An antibody against the CdiI C-terminal domain-containing protein from Actinomycetes faces a mixed surface: aromatic and aliphatic side chains on strands and helices, bordered by polar and acidic loops. It has to cover the greasy patches without stranding polar groups away from water or a partner.

Target: MDLIFWTVADYSRSWERALRELEASDNSTSCLISSITDPETANFIFCWPIYREGESVHVQNSIIFLDGLEEEFNPQEPWRYVEARSLVDEDGNQISEWSTTVSEVRRFRESIGGQ

Starting antibody Fv: VH: EVQLVQSGAEVKKPGASVKVSCKASGYNITESQMYWVRQAPGQGLEWIGEIHPKYGATNFNEKFKSRATLTVDTSTSTAYLELSSLRSEDTAVYYCARDWVPEYWGQGTLVTVSS VL: DIQMTQSPSSLSASVGDRVTITCKASQNFFLGAAWFQQKPGKAPKGLIYSPSNLFSGVPSRFSGSGSGTDFTLTISSLQPEDFATYYCQQYFAFLATFGQGTKVEIK

Structures and outcomes alike were computed, not measured, with each mutant judged by how a structure prediction rated its interface. Every mutant was built on and compared with the template, the best design up to that point. Numbering is sequential along each chain.

Heavy-chain Asn28 to His and Asn59 to Val were together predicted to be neutral, leaving the template unchanged. His28 rested against target Asn93 but lost the hydrogen bond to it, while Val59 kept the contact with target Phe46. That hydrogen bond therefore seemed dispensable.

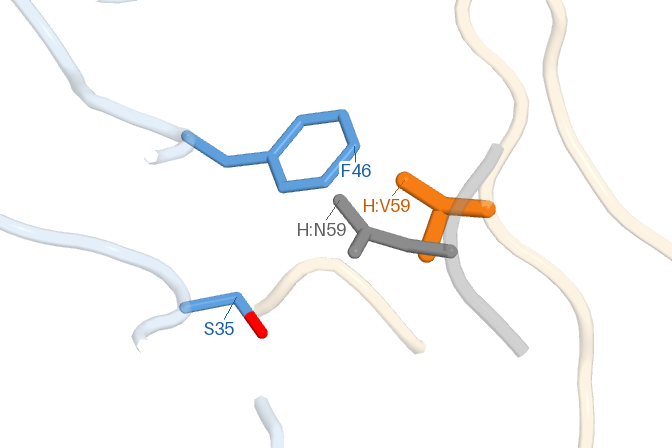
Heavy-chain Asn59 to Val near target Ser35 and Phe46, with the old side chain gray, the new one orange and target residues blue. Here and below, any dashes link polar atoms that lie close in one sampled model; only those that persist from model to model count as bonds in the text.

Heavy-chain Tyr35 to Phe with Thr58 to Ile scored level with the template and was not kept. Before and after, these positions only grazed target Asn61 and Phe46, respectively, so removing their hydroxyls probably sacrificed little.

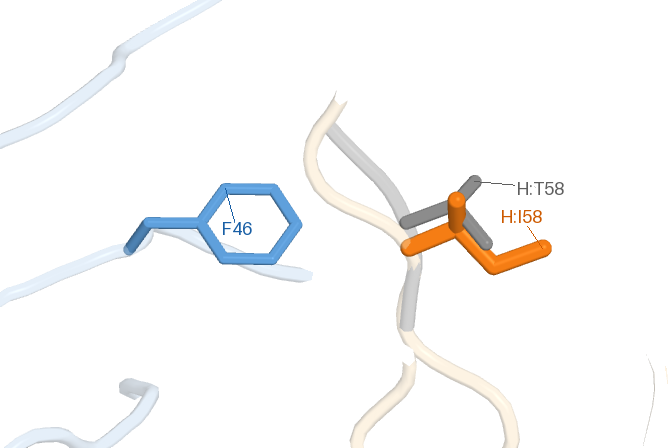
Heavy-chain Thr58 to Ile beside target Phe46.

A mutant combining heavy-chain Asp99 to Gln with light-chain Phe92 to Trp, Ala93 to Glu and Phe94 to Arg scored far below the template. No reliable complex emerged to explain why. Asp99 had hydrogen-bonded to target Ser96, and the light-chain trio had covered target Met1, Val8, Trp15, Ser34 and Ser35. Placing charges on that partly greasy patch may have been costly.

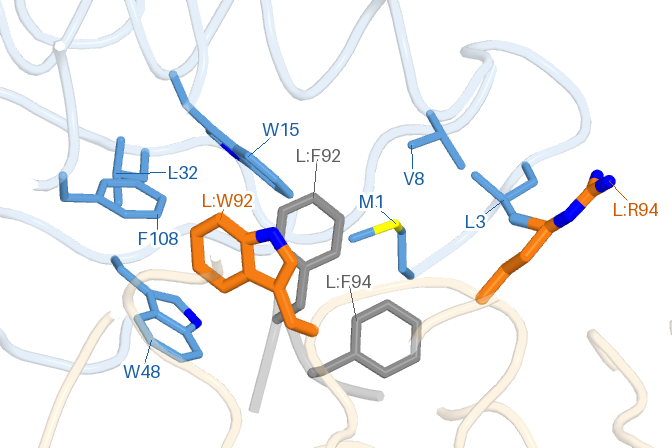
Light-chain Phe92 to Trp and Phe94 to Arg near target Met1, Val8 and Trp15.

Heavy-chain His52 to Gln and Asp99 to Asn, with light-chain Asn28 to Leu and Phe55 to Met, were predicted to be severely damaging. Again the binding geometry was uncertain. Leucine could not reproduce the side-chain hydrogen bonding of Asn28 to target Ser111, and methionine removed a ring from target Trp98. Both mutants replacing Asp99 fared badly, although neither isolated it.

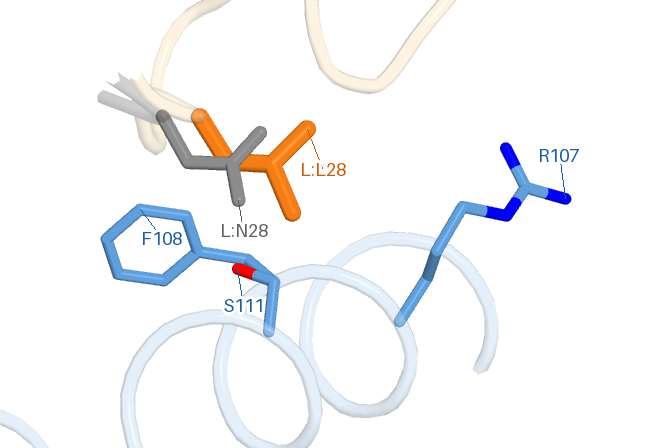
Light-chain Asn28 to Leu near target Arg107, Phe108 and Ser111.

Heavy-chain Ser32 to Ala and light-chain Leu95 to Ala were predicted to be tolerated, but were not adopted. Position 32 still skimmed target Ser96, and Ala95 let go of target Met1. New contacts from light-chain Phe29 to target Trp48 and Phe108 may have compensated.

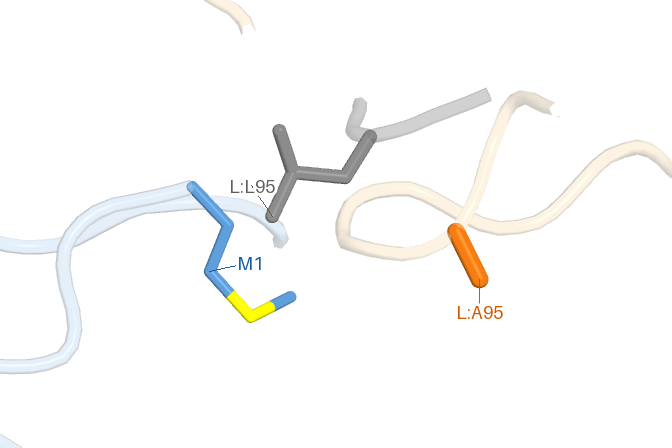
Light-chain Leu95 to Ala beside target Met1.

Pairing heavy-chain Glu50 to Ala with light-chain Leu95 to Ser was expected to reduce affinity. Ala50 no longer reached target Phe46, while Ser95 traded packing against target Met1 for a hydrogen bond to its backbone. Since shortening Leu95 had been tolerated, suspicion fell on the lost glutamate or the serine's polarity.

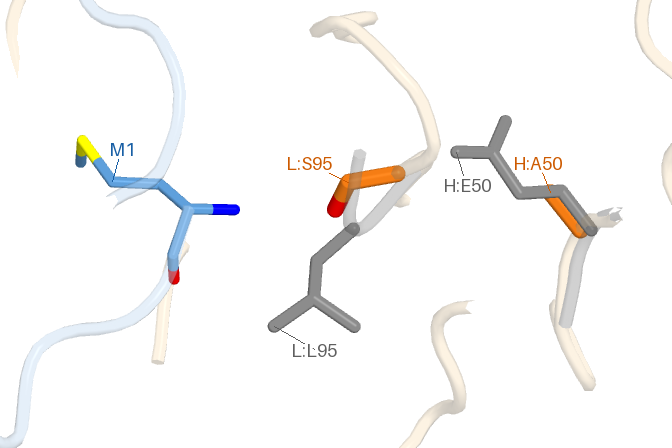
Light-chain Leu95 to Ser and heavy-chain Glu50 to Ala with target Met1, the old binder overlaid on the new pose.

Light-chain Phe30 to Tyr, Phe55 to Trp and Phe94 to Trp scored below the template. Phe30 had nestled among target Leu32, Trp48, Ile50, Val59 and Phe108, whereas Tyr30 merely brushed Phe108, suggesting that a hydroxyl suited this hydrophobic pocket poorly. Trp55 also lost target Trp98, and Trp94 shifted from target Ser34 and Ser35 toward Val8.

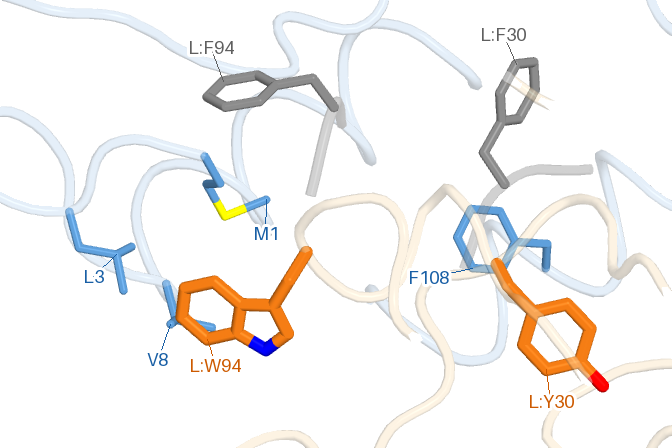
Light-chain Phe94 to Trp and Phe30 to Tyr with target Met1, Val8 and Phe108, the old binder overlaid on the new pose.

Light-chain Tyr49 to Leu with Phe94 to Tyr left predicted affinity about the same and was set aside. Leu49 still lay against target Trp98, so that contact apparently needed no ring. Tyr94 held target Met1 while releasing Ser34 and Ser35.

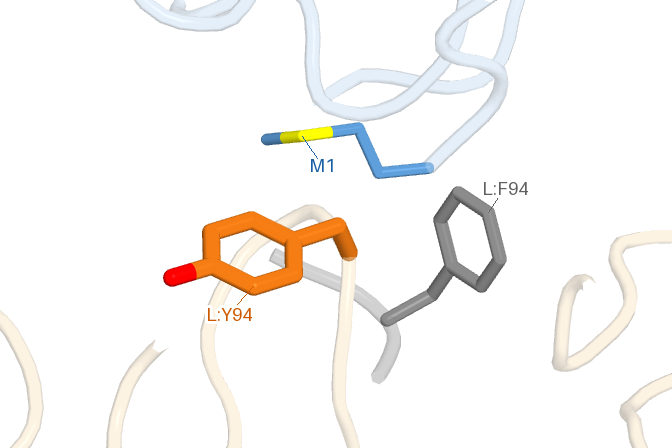
Light-chain Phe94 to Tyr beside target Met1, the old binder overlaid on the new pose.

Heavy-chain Glu31 to Leu, with light-chain Phe29 to Ile and Phe30 to Ala, was predicted to be strongly deleterious. The antibody could not be placed with confidence. Glu31 had met target Asn93 and Gln94, and Phe29 had hardly reached target Phe108. Emptying the pocket filled by Phe30 was a plausible but unproven cause.

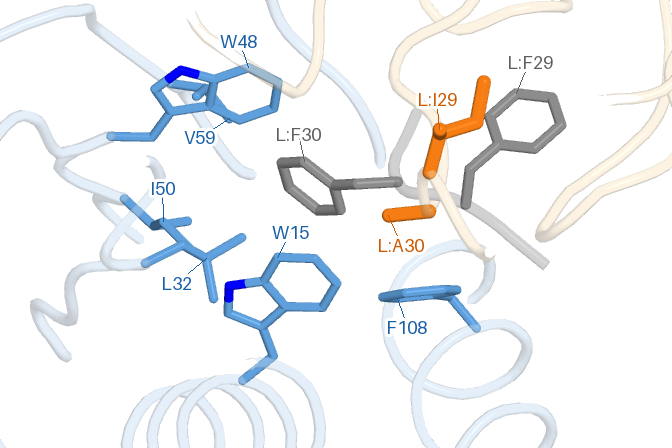
Light-chain Phe30 to Ala and Phe29 to Ile near target Leu32, Trp48, Val59 and Phe108.

For heavy-chain Val101 to Asp with light-chain Leu95 to Ile, the prediction was reduced affinity. Asp101 largely withdrew from target Trp98, and Ile95 lost target Met1. A carboxylate is expensive to strip of water, which probably made it a poor substitute for valine against an indole ring.

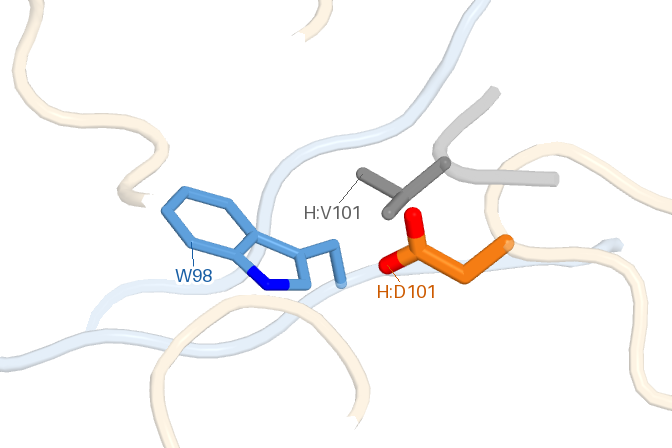
Heavy-chain Val101 to Asp beside target Trp98.

Heavy-chain Gln33 to Ile with Trp100 to Asn scored above the starting design and became the template. Ile33 retained the contact with target Asn61, while Asn100 gave up the tryptophan's packing against target Trp48, Val59 and Trp98. Light-chain Phe94 gained a backbone hydrogen bond with target Ser34. Removing bulk may have let the antibody settle differently, but the contacts did not clearly explain the gain.

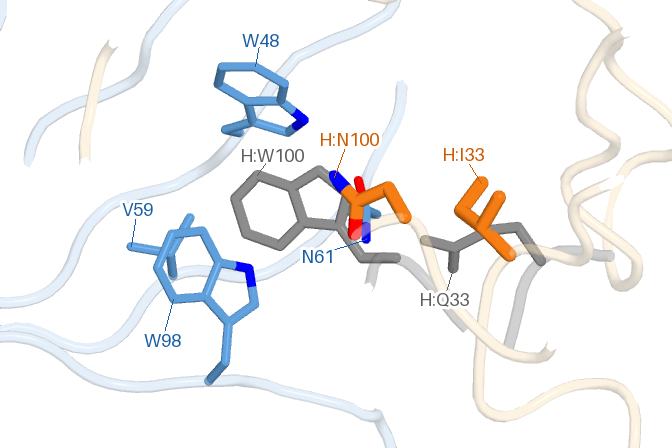
Heavy-chain Trp100 to Asn and Gln33 to Ile near target Trp48, Val59, Asn61 and Trp98.

Heavy-chain Asn28 to His, His52 to Gln and Lys54 to His, plus light-chain Phe29 to Arg, were expected to reduce affinity sharply. No trustworthy arrangement was found. Lys54 had formed salt bridges with target Asp89, Glu90 and Asp91, which a mostly uncharged histidine would struggle to replace. Arg29 also introduced a charge where a ring had bordered target Phe108.

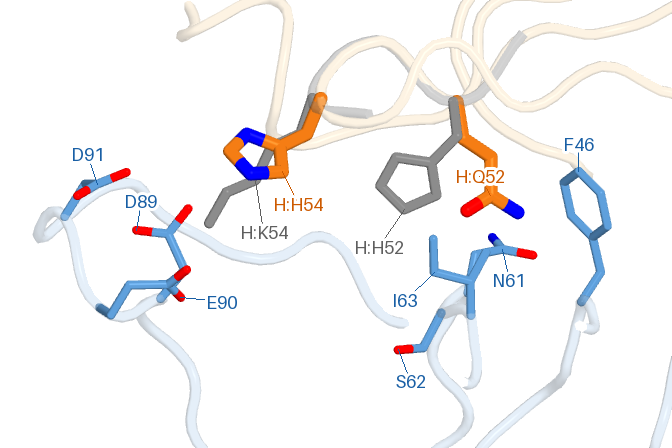
Heavy-chain Lys54 to His and His52 to Gln near target Asn61, Asp89, Glu90 and Asp91, the mutant overlaid on the template's pose.

Heavy-chain Ala57 to Leu and Thr58 to Ala were predicted to be beneficial and were carried forward. Leu57 kept target Phe44 and Phe46 and also reached Ile63, while position 58 stayed peripheral. Fuller coverage of these hydrophobic strands was a likely reason, although heavy-chain Asn100 also gained a hydrogen bond to target Trp98.

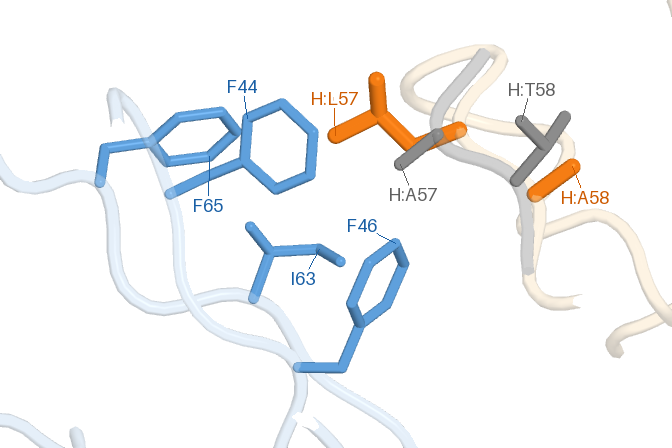
Heavy-chain Ala57 to Leu and Thr58 to Ala near target Phe44, Phe46, Ile63 and Phe65.

Heavy-chain Glu31 to Ser and His52 to Phe, with light-chain Gly32 to Pro and Ala93 to Phe, were expected to enhance affinity, and all entered the template. Phe52 added target Asn61 and Ser62 to the histidine's contacts with Phe46 and Ile63, and Phe93 pressed against target Met1, which alanine had only skimmed. Ser31 moved from target Gln94 and Ser96 to Asn93, while Pro32 approached target Ser99. The phenyl rings plausibly buried more surface, though neither was tested alone.

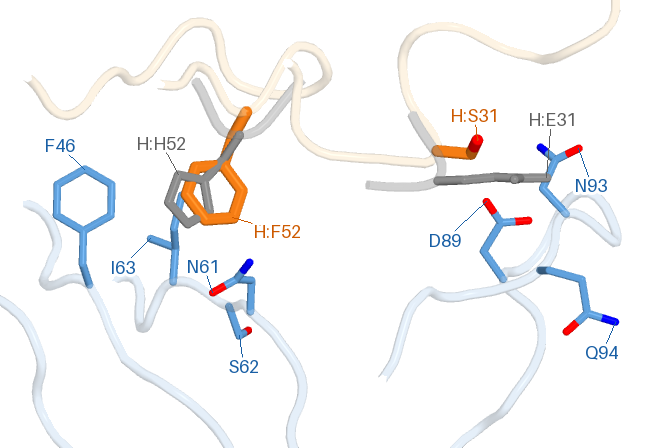
Heavy-chain His52 to Phe and Glu31 to Ser near target Phe46, Asn61, Ile63 and Asn93.

With heavy-chain Ser32 to Asp and Ala58 to Asn, and light-chain Leu31 to Phe and Tyr49 to Arg, the next mutant scored far below the template. Yet Asp32 gained a hydrogen bond to target Ser96, and Phe31 added target Ser99 to the leucine's contacts. Elsewhere, heavy-chain Phe52 lost target Ser62 and heavy-chain Asn59 lost target Phe46. These modest shifts left the size of the drop unexplained.

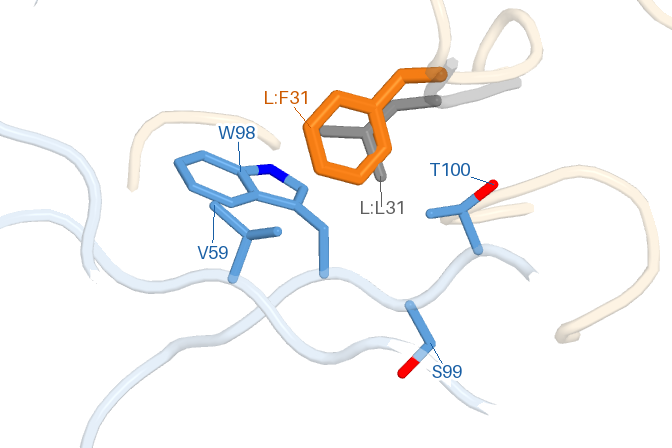
Light-chain Leu31 to Phe near target Val59, Trp98, Ser99 and Thr100.

Heavy-chain Glu103 to Asp with light-chain Leu31 to Gln was predicted to be highly damaging. Neither acid made lasting contact with the target. Gln31 kept target Trp98 but lost Val59 and Thr100, and heavy-chain Asn100 and Val101 stopped packing against that tryptophan. Looser packing around it may have been responsible.

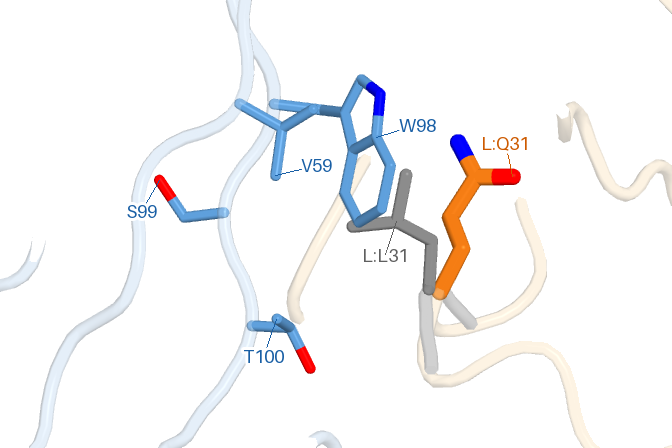
Light-chain Leu31 to Gln near target Val59, Trp98, Ser99 and Thr100.

Light-chain Leu31 to Gln, now with Phe55 to Tyr and Phe94 to Gly in the same chain, was predicted to be advantageous, and this mutant became the template. Gln31 again held only target Trp98, position 55 stayed off the target, and Gly94 surrendered close packing with target Met1, Trp15 and Trp48. However, heavy-chain Glu50, Asn59 and Phe60 gained hydrogen bonds to target Asn61, Ser35 and Met1, respectively. Removing the ring perhaps let the heavy chain seat more closely. The opposite outcomes with Gln31 showed how much a mutation's companions can matter.

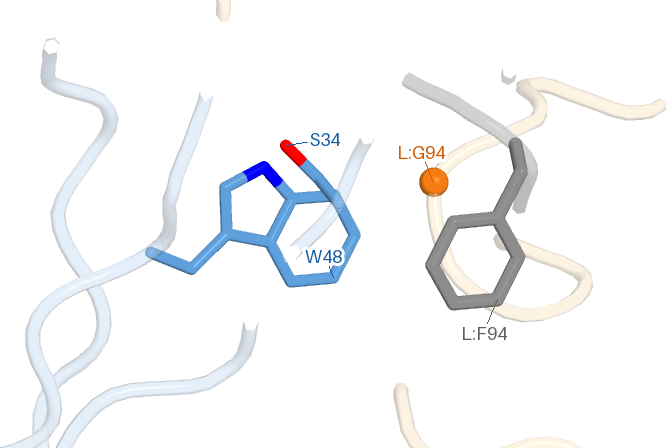
Light-chain Phe94 to Gly near target Ser34 and Trp48, the old binder overlaid on the new pose.

Heavy-chain Ser32 to Asn with Glu103 to Asp scored above the template and was kept. Neither position steadily touched the target before or after, so any benefit was presumably indirect. Heavy-chain Glu62 gained a hydrogen bond to the backbone of target Leu3, while light-chain Asn28 and Phe93 picked up target Phe108 and Val8, respectively.

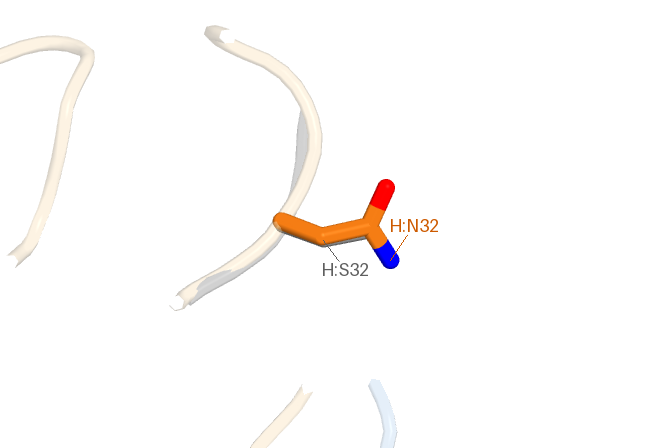
Heavy-chain Ser32 to Asn, with no target residue close enough to draw.

That mutant was the best overall, scoring far above the starting antibody with a confidently predicted interface.

Final antibody Fv: VH: EVQLVQSGAEVKKPGASVKVSCKASGYNITSNIMYWVRQAPGQGLEWIGEIFPKYGLANFNEKFKSRATLTVDTSTSTAYLELSSLRSEDTAVYYCARDNVPDYWGQGTLVTVSS VL: DIQMTQSPSSLSASVGDRVTITCKASQNFFQPAAWFQQKPGKAPKGLIYSPSNLYSGVPSRFSGSGSGTDFTLTISSLQPEDFATYYCQQYFFGLATFGQGTKVEIK

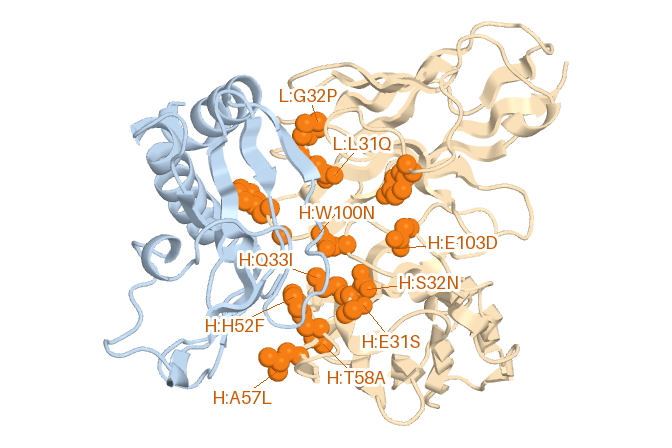
The final complex, with the target pale blue, the binder pale orange and side chains that differ from the start as orange spheres.

The predictions favored hydrophobic coverage of two target regions. Heavy-chain Phe52, Tyr55 and Leu57 supplied rings and an aliphatic chain for the strands bearing target Phe44, Phe46, Ile63 and Phe65. Light-chain Phe30, Phe92 and Phe93 supplied phenyl rings for the region around target Met1, Val8, Trp15 and Phe108. Target Trp98 was also covered, by neighbors including heavy-chain Val101 and light-chain Tyr91.

Around these patches, the favored designs kept matched polar groups on the heavy chain: Lys54 for target Glu90 and Asp91, Lys65 for target Asp2, Glu50 for target Asn61 and Asp99 for target Ser96. Bulk was not always preferred, since asparagine at heavy-chain 100 and glycine at light-chain 94 both appeared in improved mutants. Although no mutation was tested singly, the predictions argued against shrinking or hydroxylating light-chain Phe30, replacing heavy-chain Lys54 or Asp99, and putting charge at heavy-chain 101 or light-chain 93 and 94.